# Reshaping a minibinder against CDP-alcohol phosphatidyltransferase

The binder covers a surface of CDP-alcohol phosphatidyltransferase made up of a pair of short strands and their turn, a neighboring loop with its flanking helices, and the long stretch leading to the C-terminus. Exposed hydrophobic side chains lie here among acidic and basic ones.

The target sequence: MRSVLKLELEEARVMIEAAKEASQRVNALESICVVDDGGYVVALERMNGGRITGPEIAIAKAFTAAGHKRSTHLFNQPGGPASPTGEAFGIHVMLPGKFAIFVGGFPVVVNGEVVGGIGISGGNGEQDTAVGTAALAALQEHLGSAYEVLTDADIKK

The starting binder, 85 residues long: HNPNVTEHDLLTYATQALWDEDEYTLDEGVQILKDAIDEFAEEYDFDYDKALVARGSYIRYKYYNQNGWYDAADAFYELAEELEQ

Predicted structure:
Amino acid sequence: MRSVLKLELEEARVMIEAAKEASQRVNALESICVVDDGGYVVALERMNGGRITGPEIAIAKAFTAAGHKRSTHLFNQPGGPASPTGEAFGIHVMLPGKFAIFVGGFPVVVNGEVVGGIGISGGNGEQDTAVGTAALAALQEHLGSAYEVLTDADIKK
Amino acid sequence: HNPNVTEHDLLTYATQALWDEDEYTLDEGVQILKDAIDEFAEEYDFDYDKALVARGSYIRYKYYNQNGWYDAADAFYELAEELEQ
């Protein structure tokens, strides 16, 4: 057995506040969810005027990114495993309502370990990506140089 | 010397340079990372700490290797080994 880093409420709040600030800059009304490494919700916020479907989609994006340890856009992009020609086509119906295959879910990677996920829902893909990137950058700033947060680990992949 | 940049910023830049390439050999991947590090260091007049860059490279190796991105993982591992010499 080994010790692991645990994402806690303070880290989730740092990410969500930065996400809301970035959402305003890109003119998007977002739902933002942070889950821990078990996929359990630590914090969830819907900005005023955000879509009522946003919270559940944000949860699914965060859960998927934490569980599969990669960003959710990698699933349905051309040639991706959940694309029409992919080997895992249909994976999103194996866990209905819990698995997201499109842009907006990002793993929270600290010192090389996935400690959770963040899900952004309400903007277009570019807006949600900008918001997720800003949240991860704020976590790096908050934790300081003793920790390495991967702020662009697989976003461009 | 630019006090507003860090070894984290440098490694983020190098990672993006690696992802801009579709395919590469181990030697090519390591060279992409080294060229990006040199470009960043020159642009920002940044005297980076080789030990911190090596640590961050091992961290990236760990994440990419666990996710099956072996070309990227191997490039960061080799870079870290070279920096530790």

The binder presents its first and third helices and nearby loops to this surface. Each trial makes one or more replacements in the running best and is compared with it. All structures and changes in binding described here are computed, and none has been measured.

## Trial 1: W19F

What happens when tryptophan gives way to phenylalanine in helix 1? W19F is a better predicted binder and becomes the running best. W19 hydrogen-bonds to the backbone of target A153 and lies against target K156 and K157. F19 cannot make that bond and rests on target I155, while binder W69 gains a hydrogen bond to the backbone of target K157 and binder N67 loses one to target R70. The smaller, nonpolar ring may simply suit the isoleucine well.

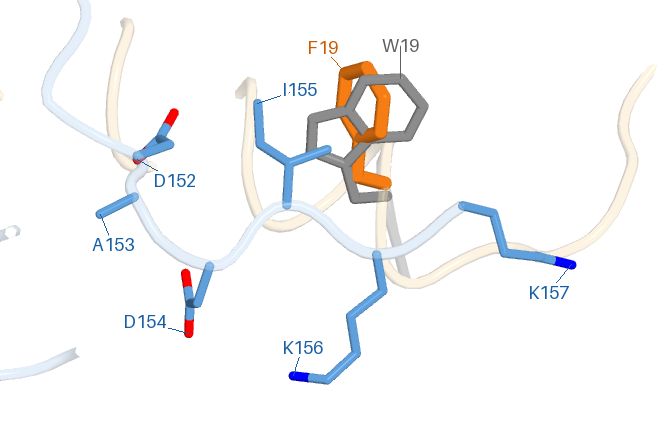
W19F beside target residues D152 to K157, with the old side chain gray, the new one orange and the target's residues blue. These views use one predicted model apiece and draw its polar contacts as dashes; the description keeps to bonds found in a majority of the models.

## Trial 2: H8E/K62E

How does the binder fare with glutamates in helices 1 and 3? With H8E/K62E the modelled interaction gets much weaker. H8 hydrogen-bonds to target Q140 and E148, whereas E8, despite a hydrogen bond to target T151, puts negative charge near target E148 and D152. E62 gives up the lysine's salt bridge to target E113. Both replacements bring acid to an acidic surface, and either could be responsible.

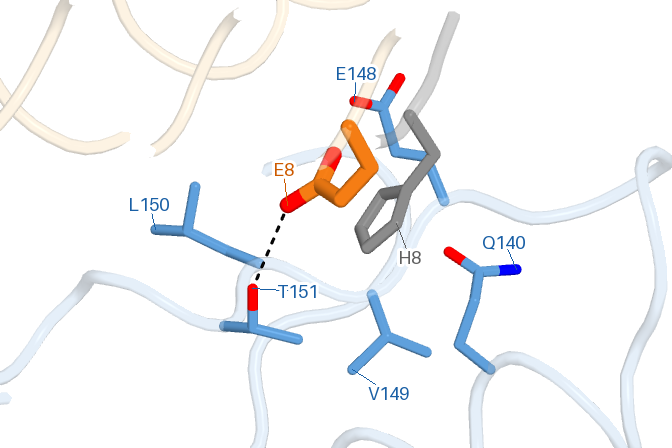
H8E with target Q140, E148, V149, L150 and T151.

## Trial 3: I59H/Y63L

Can helix 3 take a histidine and a leucine on successive turns? The modelled interface deteriorates sharply with I59H/Y63L, and no reliable binding arrangement emerges. In the running best, I59 lies against target N111 and E148. Y63 covers target V109, G112, V114 and L150 and hydrogen-bonds to the backbone of target K69. Leucine lacks both the reach and the hydroxyl for that role, though this trial cannot separate its effect from the histidine's.

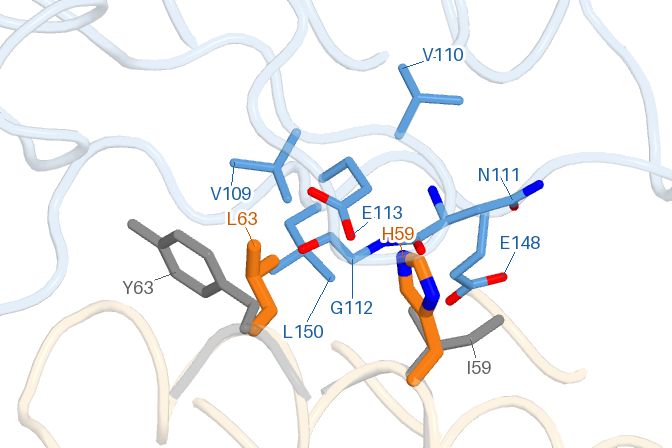
I59H/Y63L laid onto the earlier design's pose, with target V109 to E113, E148 and L150.

## Trial 4: D22P

What does proline do in the loop after helix 1? D22P leaves predicted binding about where it was, and the running best stays. D22 forms a salt bridge with target K157, which P22 only grazes. An exposed ion pair with the target's last residue probably contributes little, since water competes for both charges.

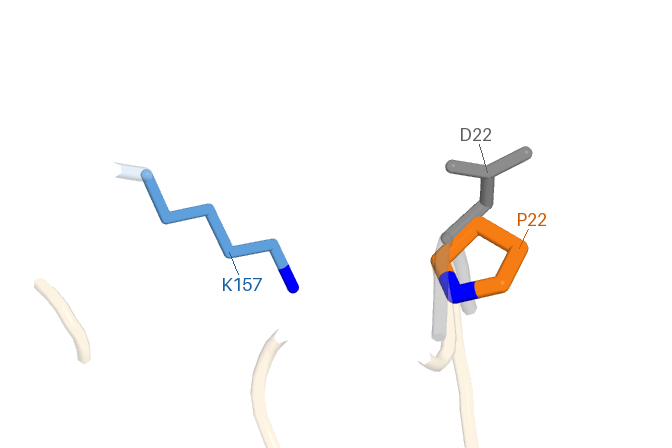
D22P next to target K157.

## Trial 5: R60Y/K62Q

What if helix 3 exchanges two basic residues for neutral ones? R60Y/K62Q is a far poorer predicted binder, with no dependable placement on the target. In the running best, R60 lies on target L150 and pairs with target E148, while K62 pairs with target E113. Neither tyrosine nor glutamine can form a salt bridge, so lost charge complementarity is a likely cause, with each replacement's share unknown.

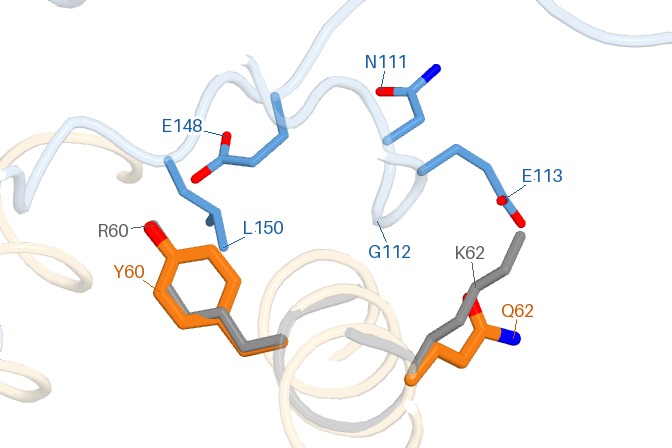
R60Y/K62Q laid onto the earlier design's pose, with target N111, G112, E113, E148 and L150.

## Trial 6: H8E

What does glutamate at position 8 do on its own? Computed binding goes down steeply with H8E. The histidine's hydrogen bonds to target Q140 and E148 disappear, and the new carboxylate presses against that of E148. Farther off, binder Y63 loses contact with target G112 and V114. This replacement is enough for a large loss, probably through repulsion, so trial 2 says little about K62E itself.

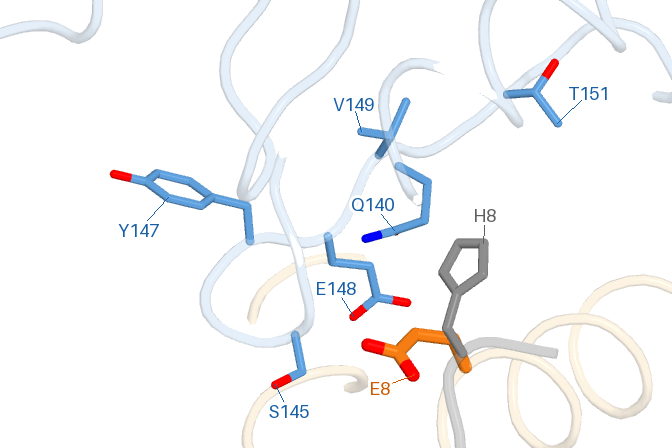
H8E with target Q140, S145, Y147, E148, V149 and T151.

## Trial 7: Y64M

Can methionine stand in for this tyrosine of helix 3? Y64M is computed to be unfavorable. Y64 rests against target I155, but M64 merely brushes target D154. Binder N67 gains hydrogen bonds to target K69 and R70 without making up the difference. A broad ring seems to cover the isoleucine better than a flexible chain does.

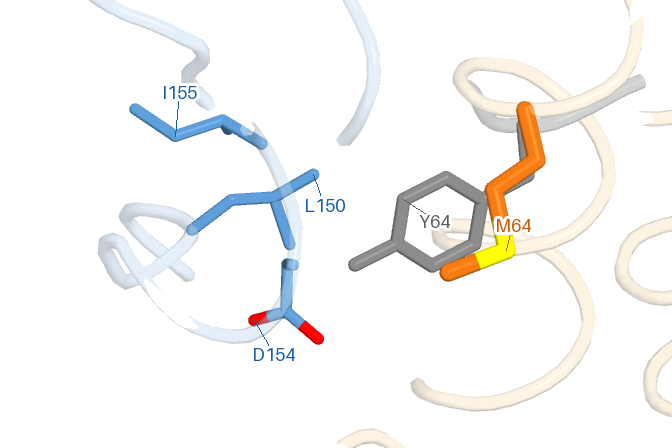
Y64M with target L150, D154 and I155.

## Trial 8: G56N

What comes of giving a glycine in helix 3 a side chain? The modelled interface improves with G56N, which is carried forward. G56 has no lasting target contact, whereas N56 sits against target E148 and hydrogen-bonds to it. Binder R55 also gains a hydrogen bond to the backbone of target S145, and binder R60 a salt bridge to target D152. The amide plausibly fills empty space while offering the carboxylate a neutral donor.

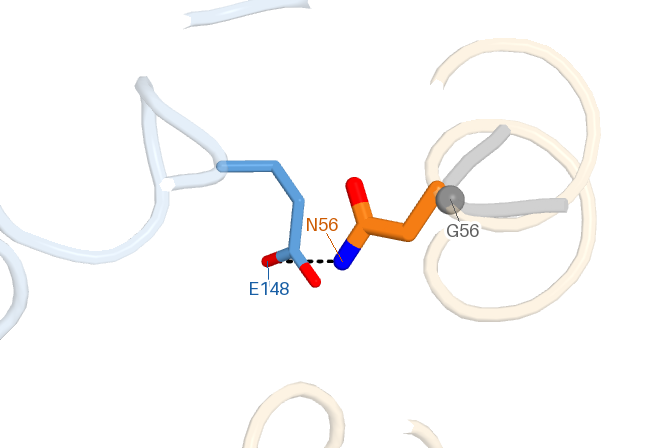
G56N next to target E148.

## Trial 9: F19Q/E23A

How do glutamine in helix 1 and alanine in the following loop work together? F19Q/E23A is a poorer predicted binder. Q19 keeps the phenylalanine's contact with target I155 and adds target D154, but offers a polar amide to a hydrophobic side chain. E23 has no steady partner, and A23 scarcely reaches target K157. Position 19 is the likelier cause, although the pair leaves that open.

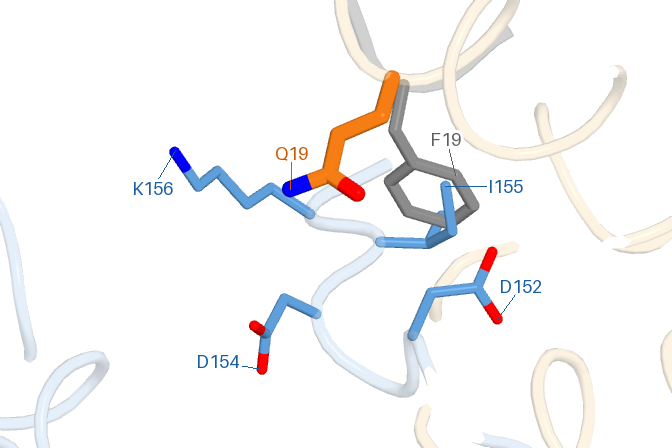
F19Q with target D152, D154, I155 and K156.

## Trial 10: R55V/K62H

What follows when two long side chains of helix 3 are shortened? With R55V/K62H computed binding goes down drastically, and the binder finds no convincing position. In the running best, R55 hydrogen-bonds to the backbone of target S145 and A146, which valine's side chain cannot do. Histidine, short and mostly neutral, is unlikely to reproduce the salt bridge from K62 to target E113. Either loss, or both, may matter.

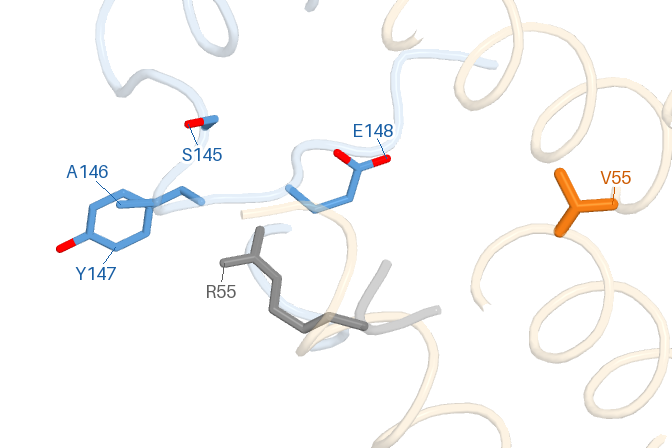
R55V laid onto the earlier design's pose, with target S145, A146, Y147 and E148.

## Trial 11: F19I

Will an aliphatic side chain serve at position 19? The modelled interaction gets weaker with F19I. Like phenylalanine, isoleucine touches target I155, so that contact alone does not explain the result. Elsewhere, binder H8 loses its hold on target T151, while binder T15 gains a hydrogen bond to target D152. Taken with the tryptophan and glutamine variants, this suggests that the size and flat shape of a phenyl ring fit best.

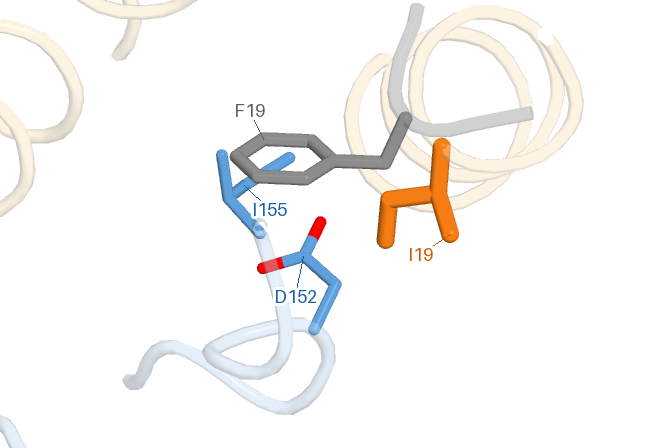
F19I with target D152 and I155.

## Trial 12: I59H

What does histidine at position 59 do with Y63 left in place? I59H is computed to be unfavorable, though less severely than the pair in trial 3. H59 keeps the isoleucine's contact with target N111 and hydrogen-bonds to target E148, but binder H8 and N56 both lose their hydrogen bonds to that glutamate. The newcomer appears to displace existing partners, so its bond brings no net gain.

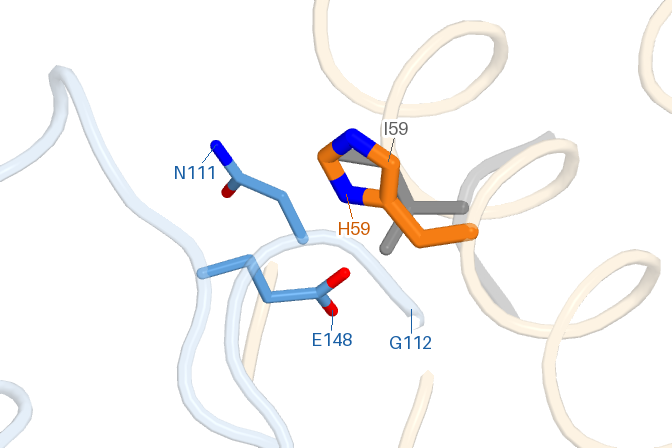
I59H with target N111, G112 and E148.

## Trial 13: T12V/I59Y

How about valine in helix 1 together with tyrosine at position 59? Computed binding goes up with T12V/I59Y, and this becomes the running best. V12, like the threonine, only skims target T151 and D152. Y59 lies against target N111 and E148 as the isoleucine does, and binder R60 loses its salt bridge to E148. The contacts do not explain the gain. A broader ring or valine's slightly greater helix preference could help, but neither replacement is tested alone.

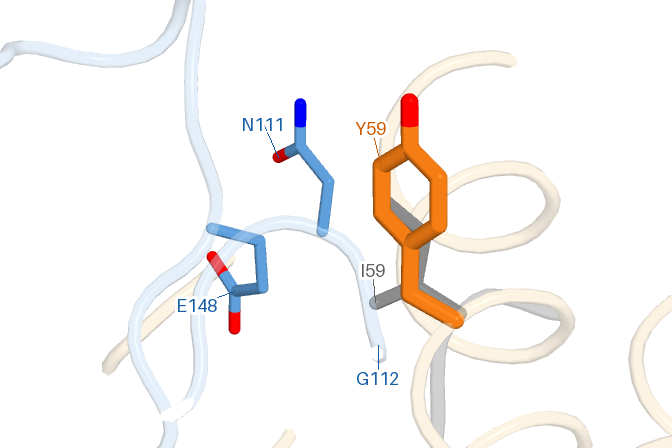
I59Y with target N111, G112 and E148.

## Trial 14: N67W

Is there a place for tryptophan at the end of helix 3? The modelled interface deteriorates with N67W. N67 nestles against target K69 and uses its own backbone to hydrogen-bond to target R70. W67 lies on target R70 and L74 but gives up both earlier interactions. Its bulk may prevent the close approach that the backbone bond requires.

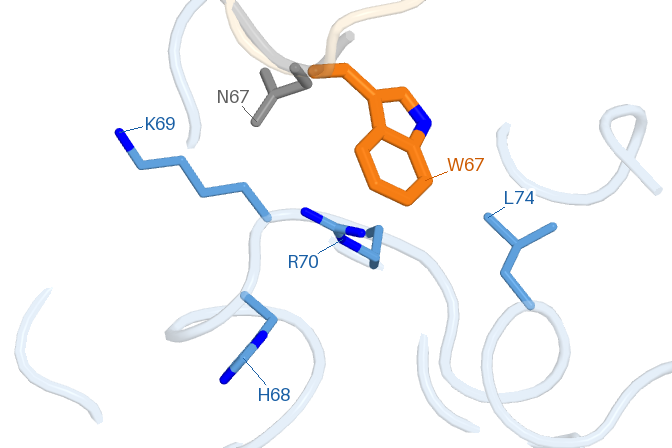
N67W with target H68, K69, R70 and L74.

## Trial 15: T15H/K62R

What do histidine in helix 1 and arginine in helix 3 bring? T15H/K62R is a poorer predicted binder. H15 hydrogen-bonds to target D152, which T15 hardly reaches. R62 keeps the lysine's salt bridge to target E113 and adds a hydrogen bond to the backbone of target N111. Meanwhile, binder F19 moves from target I155 to K156. That lost hydrophobic contact may outweigh the new bonds, but it cannot be assigned to either replacement.

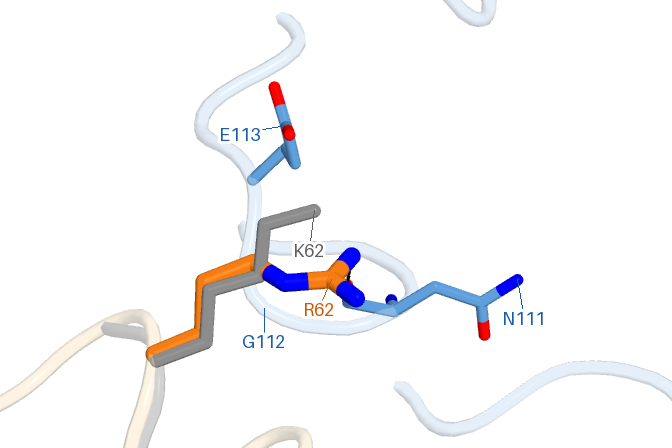
K62R with target N111, G112 and E113.

## Trial 16: Y63D

What happens with aspartate at position 63? The modelled interaction gets far weaker with Y63D, and the binder shifts on the target. D63 makes no lasting contact, abandoning the tyrosine's cover of target V109, G112, V114 and L150 and its hydrogen bond to the backbone of target K69. Binder F19 also leaves target I155. A short, charged side chain is ill suited to this hydrophobic patch, and the result, in keeping with trial 3, points to Y63 as an anchor.

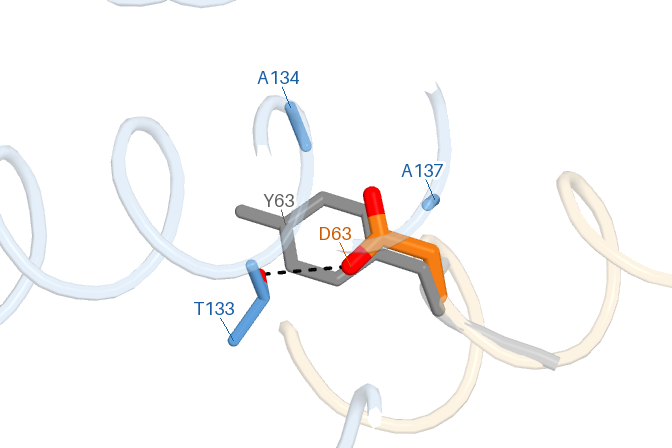
Y63D with the old binder laid onto the new pose, alongside target T133, A134 and A137.

## Trial 17: D22N/N67Q

How do two conservative replacements, one in the loop and one in helix 3, turn out? D22N/N67Q leaves computed binding essentially unchanged and is not carried forward. N22 loses the salt bridge to target K157, a loss also tolerated with proline. Q67 keeps the asparagine's backbone hydrogen bond to target R70 and adds bonds to R70 and the backbone of target K69. Both replacements may be neutral, or small effects may cancel.

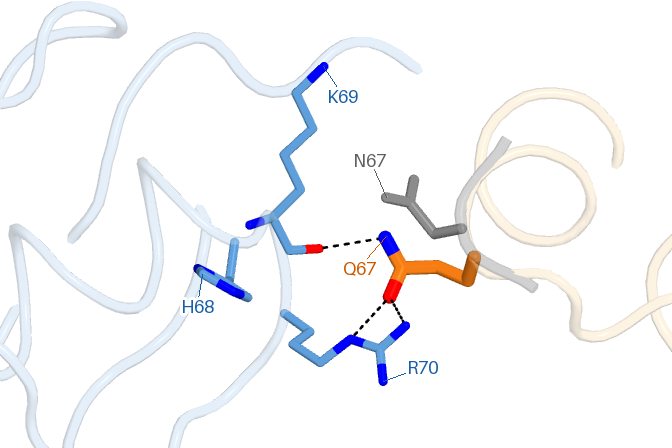
N67Q with target H68, K69 and R70.

## What the predictions favor on this target

The overall best comes from trial 13 and carries T12V/W19F/G56N/I59Y. It is a far better predicted binder than the start, and its interface is modelled with confidence.

The final sequence: HNPNVTEHDLLVYATQALFDEDEYTLDEGVQILKDAIDEFAEEYDFDYDKALVARNSYYRYKYYNQNGWYDAADAFYELAEELEQ

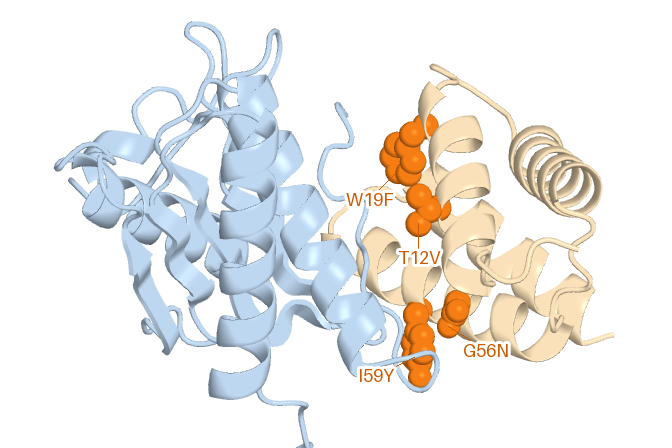
The whole final complex, with the target pale blue, the binder pale orange and the side chains that differ from the start as orange spheres.

The predictions favor aromatic side chains over the target's hydrophobic spots. Binder Y63 covers target V109, V114 and L150 while hydrogen-bonding to the backbone of target K69. Near target I155, phenylalanine is the best residue tried at binder position 19, and tyrosine beats methionine at 64.

The target's acidic residues call for donors and positive charge. Binder H8 and N56 hydrogen-bond to target E148, with Y59 alongside, although the tyrosine's benefit is seen only together with V12. Binder R60 pairs with target D152, K62 pairs with target E113, and R55 reaches the backbone of target S145 and A146. These basic residues are worth keeping, though they are only ever replaced in pairs of changes. An amide suits binder position 67, while position 22 appears tolerant.

The predictions disfavor acid at binder positions 8 and 63, histidine at 59 and tryptophan at 67. They also count against new hydrogen bonds that come at the expense of existing bonds or hydrophobic packing.